# A nanobody against a RelE/ParE family toxin

A phenylalanine on a β-strand is the only aromatic residue in a site otherwise built from aliphatic, polar and charged side chains, most of them on helices. The site belongs to the target, a RelE/ParE family toxin from a type II toxin-antitoxin system of Nostoc sp. All structures and binding outcomes described here are computed rather than measured.

Target sequence: MRLVFLELAVSDLASIRDYIGNANPSAAREVATRLQQIIKKLLVMPNIGKPGRVFGTRELVTPPIGKTVYVVVYGVQDTHLEILRILPGMRDIDRILDEADIDQE

Starting nanobody: DVQLVESGGGLVQPGGSLRLSCAASGRTLRKYNLGWFRQAPGKAREFVVAISYSGSTKDAVSLEGRFTISRDNAKNTVYLQINSLRPEDTAVYYCASGVLLGDDDDYSIEDFSYWGQGTLVTVSS

Backbone model:
């Protein structure tokens, strides 16, 4: 099974890296590395997340990484696992997911 | 969603230099790690050099620093400068992009999701 990062998930990861990296580039790399380790676990155990707010998706709340938890929104397909969003837990997740109909940054 | 097209390959003499380009379309490369790999006939595709989204670089130690990657986010292009070319550098060179970081900048093929078609570099006397 492959990992596929959809466009919004790539943008979410870039935003996380940019936000942290402006103050501390090595911390940003460690957060990104930790996130990808957790996301790779979904390839082995895709059902560890809960059913998502959006039909057909699942959500995994990460352990704290630094002071922040993240919500990984993903979908399980026959041949791949799609990462749709990677959202900081301090945001209003319901509002952000409603805005996911926007296909541009 | 990212299309990568390499160019700049050709026939060069040993000791020469060559600059390969890889133009991207569809998405900006700024958010991605970028790399160059090569594949000699009958051999596995091997890592040459990579540059992370933040600008840190790592090259294959066996290549003795002869290969330098650079990126120009404004032109959505990544480059490979190859110096002191040797016959064993003859290969198809591929550029690649991905979101996964290599472990301590030690990248592998699995860290890259999008690949170009390749450009042939031939080094012969």
């Amino acid at each position: 099974m492959r990992l596929v990062f959809l466009e919004l998930a790539v943008s979410d990861l870039a935003s996380i890296r940019d936000y942290i990296g402006n103050a501390n580039p090595s911390a940003a790399r460690e957060v990104a590395t930790r996130l990808q380790q957790i996301i790779k676990k979904l390839l082995v155990m895709p059902n560890i997340g809960k059913p998502g707010r959006v039909f057909g998706t699942r959500e995994l709340v990460t352990p704290p990484i630094g002071k922040t938890v993240y919500v990984v929104v993903y979908g399980v397909q026959d041949t791949h696992l799609e990462i749709l969003r990677i959202l900081p837990g301090m945001r209003d997740i319901d509002r952000i997911l409603d805005e996911a109909d926007i296909d541009q940054e | 969603d990212v299309q990568l097209v390499e160019s700049g390959g050709g026939l060069v003499q040993p000791g020469g230099s060559l600059r390969l380009s890889c133009a991207a379309s569809g998405r900006t490369l700024r958010k991605y790690n970028l790399g160059w790999f090569r594949q000699a006939p009958g051999k596995a595709r091997e890592f040459v050099v990579a540059i992370s989204y933040s600008g840190s670089t790592k090259d294959a130690v066996s290549l003795e620093g002869r290969f330098t990657i650079s990126r120009d986010n404004a032109k959505n292009t990544v480059y490979l400068q190859i110096n002191s070319l040797r016959p064993e550098d003859t290969a198809v060179y591929y550029c690649a992009s991905g979101v996964l970081l290599g472990d301590d900048d030690d990248y592998s093929i699995e860290d890259f999701s999008y690949w170009g078609q390749g450009t042939l570099v031939t080094v012969s006397s």

Numbering is sequential along each chain, with no antibody scheme applied. Target residues are labelled as such, and all others belong to the nanobody. Each variant is made from, and compared with, the best design so far, called the incumbent.

## K31Y + N33H

In CDR1, K31 lies against target V10, S11 and A14, hydrogen-bonds to target S11 and makes a backbone hydrogen bond with target R17. N33 has no steady contact. The pair is predicted to be severely damaging. No reliable binding pose emerges. A rigid ring may fit poorly where the flexible lysine lay, though N33H could contribute.

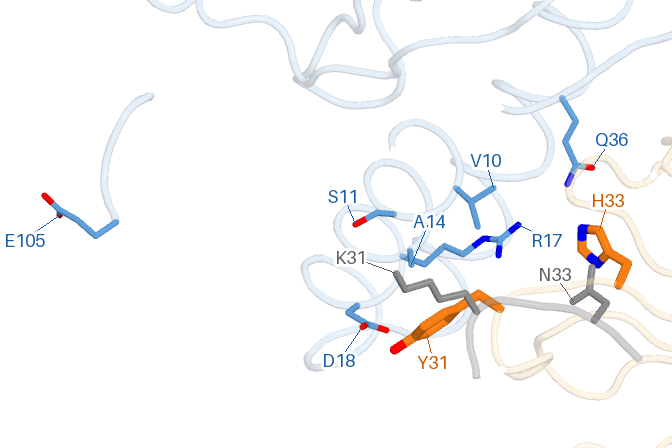
K31Y + N33H near target V10, S11, A14 and R17, with old side chains gray, new ones orange and target residues blue. Dashes in these pictures mark polar contacts in a single prediction; only those that persist from model to model count as bonds in the text.

## Y32P + L100F + G102F

Y32 in CDR1 rests on target V10. In CDR3, L100 touches target F5 and Q36, and G102 makes a backbone hydrogen bond with target R29. This variant underperforms badly in silico. Its placement is uncertain, and either proline's rigidity or the two added rings could be responsible.

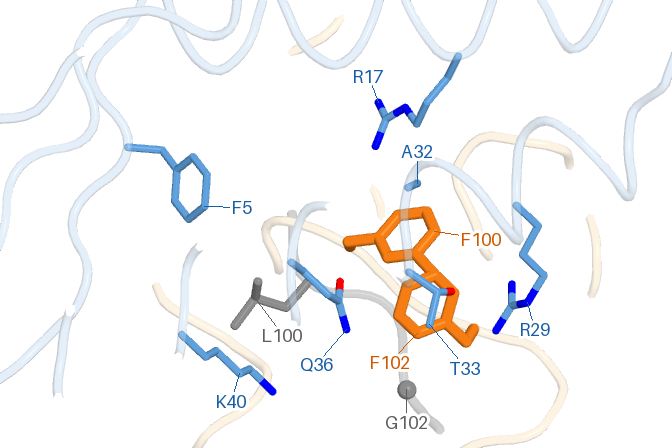
L100F + G102F laid onto the earlier design's pose, near target F5, R29 and Q36.

## Y32F + S56R + G102E

Y32 and G102 change again, along with S56 in CDR2, which grazes target R29. Together the mutations are predicted to impair binding greatly. The model finds no dependable arrangement. Arginine might repel target R29, and replacing glycine restricts the loop, but the effects cannot be separated.

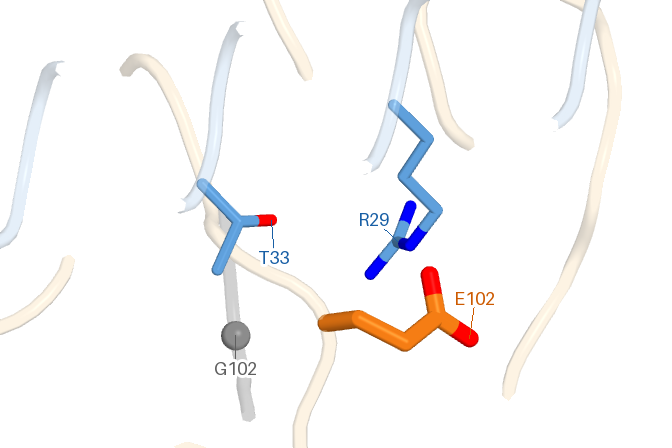
G102E laid onto the earlier design's pose, beside target R29 and T33.

## R30E + D104G + Y107Q

R30 in CDR1 forms a salt bridge with target D18, while D104 and Y107 in CDR3 only brush target R29. The variant is predicted to weaken binding. Although its pose is unresolved, putting an acid opposite an aspartate is a plausible cause.

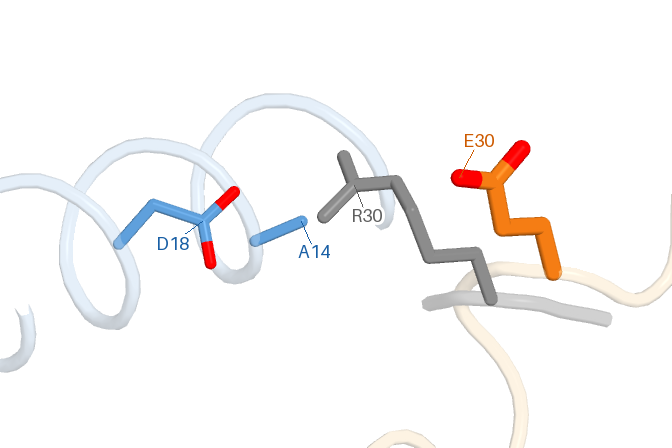
R30E with target A14 and D18.

## Y32F

This mutation alone removes the hydroxyl from the ring that rests on target V10. It is predicted to be highly damaging. No trustworthy pose remains, suggesting a role for the hydroxyl that the hydrophobic contact does not explain.

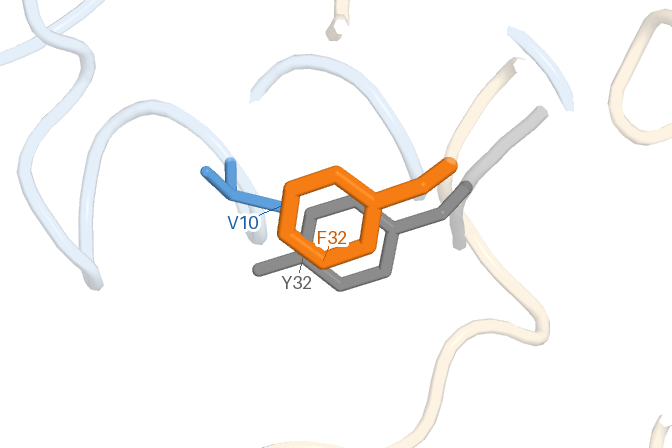
Y32F beside target V10.

## Y53W

Y53 in CDR2 leans on target R17. The tryptophan variant outperforms the starting design in silico and becomes the incumbent. W53 keeps that contact and reaches target A28. The broader indole probably covers more of this helical surface, and aromatic faces pair well with arginine.

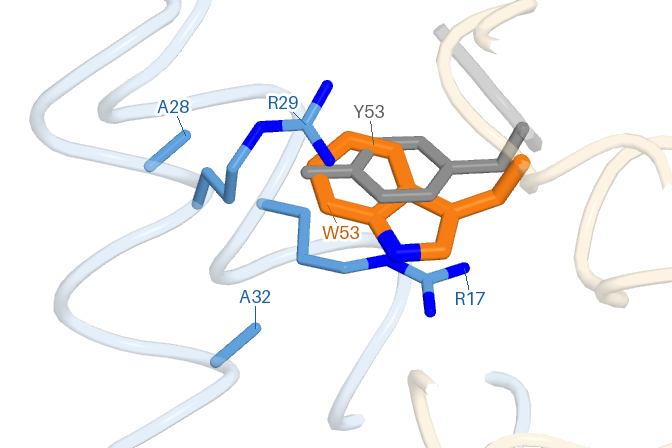
Y53W among target R17, A28, R29 and A32.

## W53Y + L100W

W53, touching target R17 and A28, reverts to tyrosine, and L100, now against target L3, F5 and Q36, grows to tryptophan. The combination is predicted to impair binding sharply. The complex cannot be modelled reliably. The reversion gives up the previous gain, and bulk at position 100 may add to the cost.

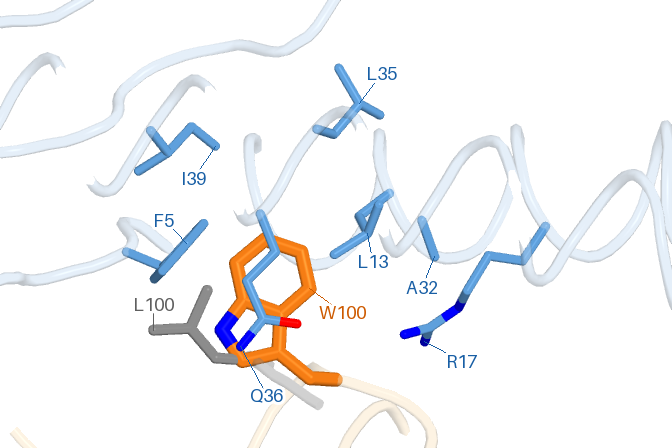
L100W near target F5, L13, Q36 and I39.

## R30K + Y32F

Two conservative mutations alter the salt bridge to target D18 and the ring on target V10. The variant strongly underperforms in silico. F32 still meets the valine, but K30 has no lasting partner, so positive charge alone may not preserve the bridge. Since Y32F is already costly in the starting design, lysine's share is unclear.

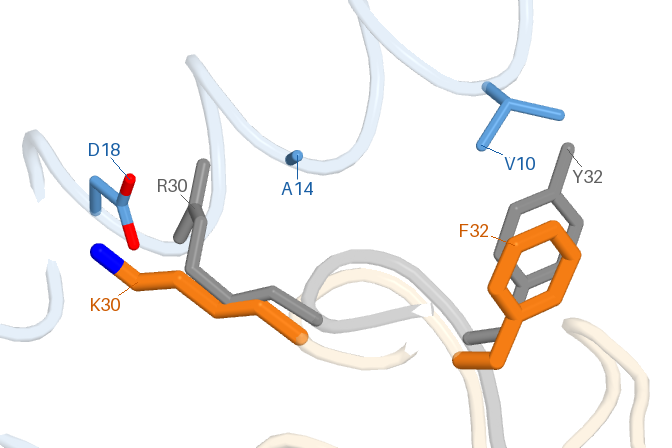
R30K + Y32F with target V10, A14 and D18.

## Y32W

A larger aromatic replaces the tyrosine on target V10. Binding is predicted to weaken greatly. W32 retains that contact, and L100 and L101 even gain contacts with target K40 and Q36, respectively. These changes do not explain the loss, though indole cannot reproduce tyrosine's shape or hydroxyl.

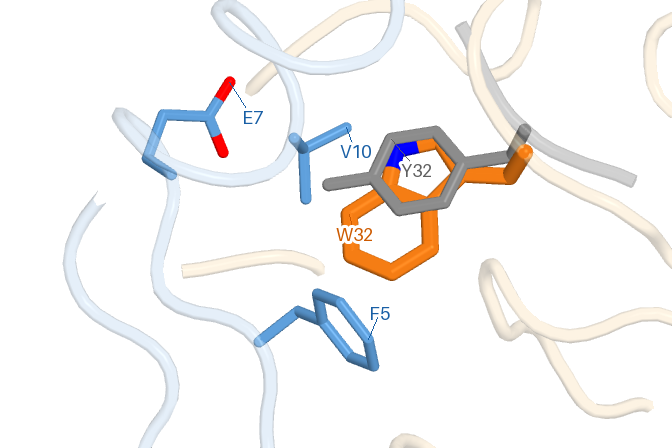
Y32W near target F5, E7 and V10.

## R30H + K31F

R30 pairs with target D18, and K31 spans target V10 and A14 while bonding to target S11 and R17. Replacing both is predicted to be very damaging. The nanobody has no convincing placement. Histidine is shorter than arginine and mostly neutral, and phenylalanine's side chain cannot donate a hydrogen bond, so both are suspect.

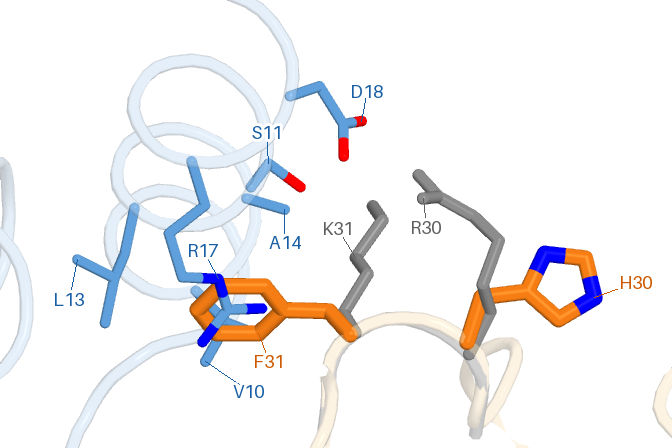
R30H + K31F laid onto the earlier design's pose, near target S11, A14, R17 and D18.

## Y32L

An aliphatic side chain takes the place of the ring against target V10. In silico, the variant underperforms by a wide margin. Its pose is uncertain, and hydrophobicity alone appears insufficient here.

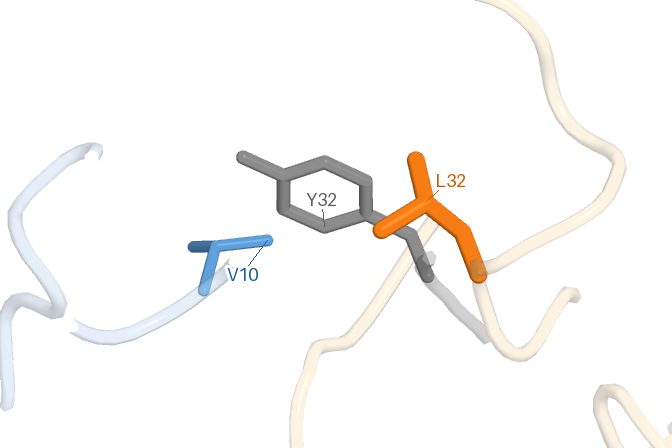
Y32L beside target V10.

## Y32K

The same neighbor of target V10 becomes a flexible, charged lysine. This is predicted to impair binding severely. Again no credible pose forms. The position seems to need tyrosine's combination of ring and hydroxyl, which none of its replacements offers.

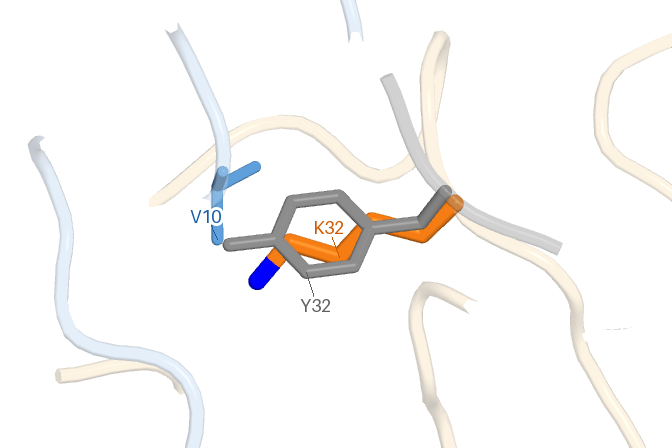
Y32K beside target V10.

## V99A + D103L

In CDR3, V99 sits against target F5 and V10, whereas D103 has no regular partner. The pair is predicted to weaken binding. A99 keeps only the phenylalanine contact, and L103 merely skims target T33 and Q36. Reduced hydrophobic packing is a likely cause, although losing the aspartate may matter too.

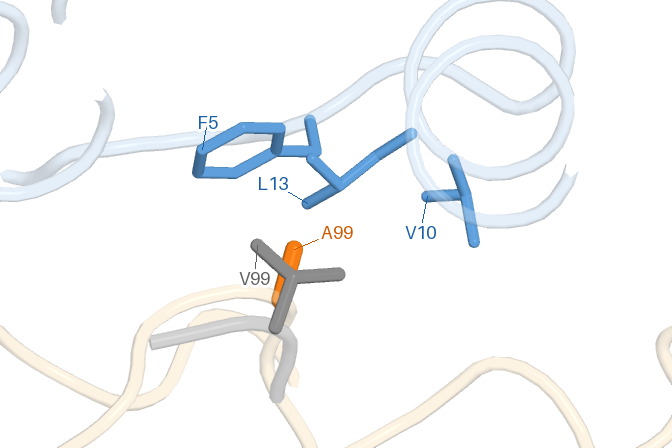
V99A with target F5, V10 and L13.

## R27L + S56I

R27 in CDR1 lies against target E7, and in the incumbent S56 hydrogen-bonds to target R29. These mutations are predicted to be advantageous, and both are carried forward. L27 has no persistent contact, and I56 only grazes the arginine. Elsewhere, W53 gains target A32, S54 meets target R29 and L101 adds a backbone hydrogen bond with target K40, while V99 loses target V10. The benefit may come from a resettling of the loops and cannot be assigned to either mutation.

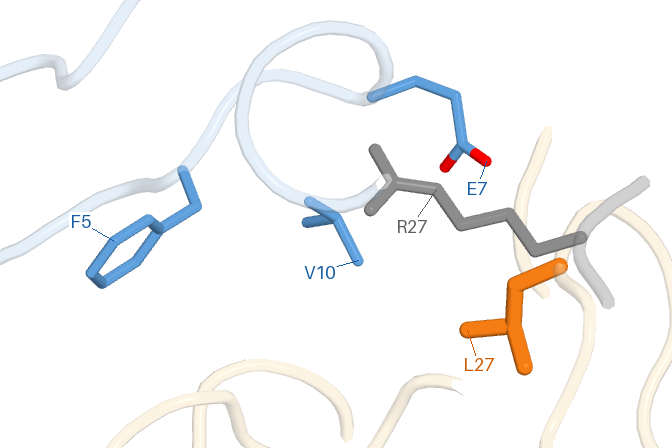
R27L near target F5, E7 and V10.

## V99M

V99 now touches only target F5. Methionine is predicted to be tolerated, with essentially no change, so the incumbent keeps valine. M99 reaches target V10 and L13 as well. The patch seems to have room for a longer chain, whose flexibility may offset the added packing.

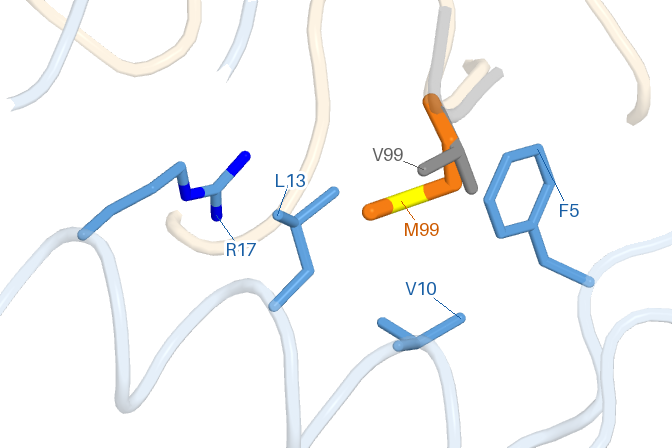
V99M among target F5, V10, L13 and R17.

## L101Q + E110D + S113Q

In CDR3, L101 rests against target Q36 and makes backbone hydrogen bonds with target Q36 and K40. E110 and S113 have no consistent contacts. The variant is predicted to strengthen binding and becomes the incumbent. Q101 keeps both bonds but loses the packing, and D110 remains unengaged. Q113 lies against target F5 and hydrogen-bonds to its backbone. Glutamine's longer reach to the strand is an attractive explanation, though no variant isolates it.

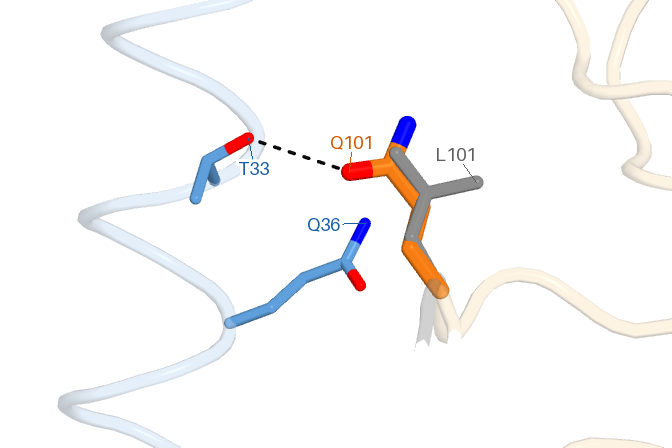
L101Q beside target T33 and Q36.

## R30K + L100G + Q113R

R30 bridges to target D18, L100 contacts target L3, F5, Q36 and K40, and Q113 holds target F5. Changing all three is predicted to be heavily damaging. K30 only brushes target R17, G100 scarcely reaches target Q36, and R113 disengages. New contacts of I56 with target R29 and Q101 with target Q36 apparently cannot replace three lost anchors.

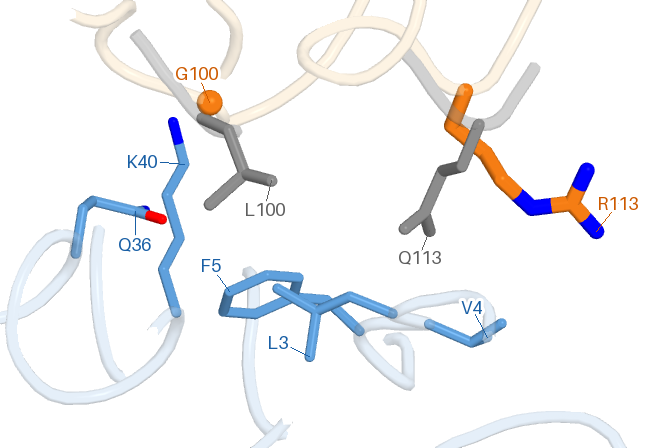
L100G + Q113R near target L3, F5, Q36 and K40.

## D111E + Y114M

In CDR3, D111 forms a salt bridge with target K40, and Y114 hydrogen-bonds to target E7. The variant falls far below the incumbent in silico. E111 preserves the bridge, but M114 loses contact. The missing tyrosine bond is the likelier cause, although the longer acid could also strain the loop.

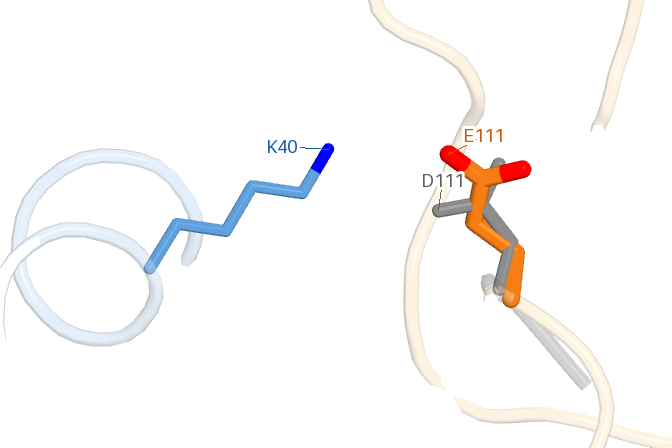
D111E with target K40.

## K31Y + L100W

K31 hydrogen-bonds to target S11 and R17 beside target V10 and A14, while L100 nestles among target L3, F5, Q36 and K40. The two aromatics are predicted to weaken binding greatly. Y31 lies along target V10, S11 and A14 but makes neither hydrogen bond. W100 adds target I39, while Q113 loses its bond to the target F5 backbone. Extra bulk appears to come at the expense of polar interactions.

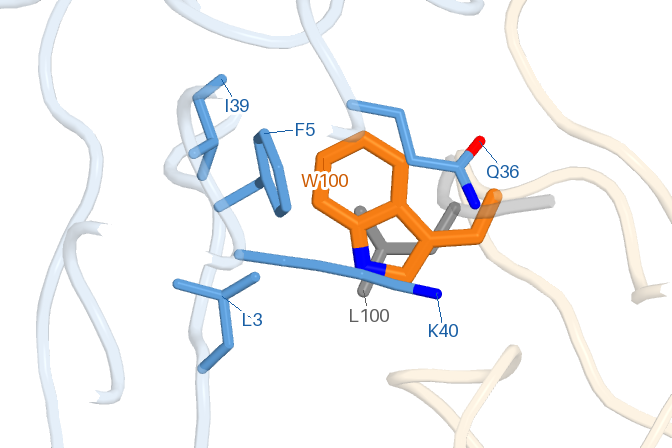
L100W among target L3, F5, Q36, I39 and K40.

## The resulting design

The best design overall carries R27L + Y53W + S56I + L101Q + E110D + S113Q. It far outperforms the starting nanobody in silico, and its interface is modelled with confidence.

Final sequence: DVQLVESGGGLVQPGGSLRLSCAASGLTLRKYNLGWFRQAPGKAREFVVAISWSGITKDAVSLEGRFTISRDNAKNTVYLQINSLRPEDTAVYYCASGVLQGDDDDYSIDDFQYWGQGTLVTVSS

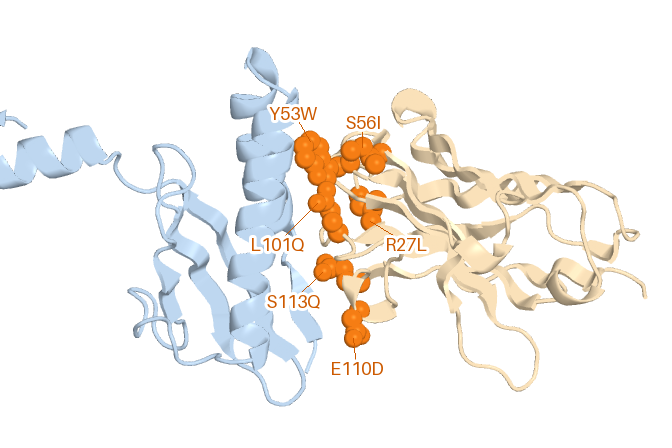
The final complex, with the target pale blue, the nanobody pale orange and side chains that differ from the start as orange spheres.

## What this target wants

The predictions favor aliphatic side chains around target F5: valine or methionine at position 99 and leucine at 100. Glutamine at 113 adds a bond to the target strand's backbone. Across target R17, A28, R29 and A32, tryptophan at 53 is preferred to tyrosine, with S54 alongside.

Polar interactions surround this packing. R30 pairs with target D18, K31 bonds to target S11 and R17, D111 pairs with target K40, and Q101 makes backbone hydrogen bonds with target Q36 and K40. In the final model, both Y32 and Y114 hydrogen-bond to target E7, which may explain why even phenylalanine fares poorly at 32.

The clearest change to avoid is replacing Y32. On the weaker evidence of combined mutations, the predictions also disfavor replacing R30, G102 or Y114, putting aromatics at 31 or 100, and shrinking 99 or 100. Added contacts are not enough by themselves, and the favored designs keep the main hydrogen bonds and salt bridges as their packing grows.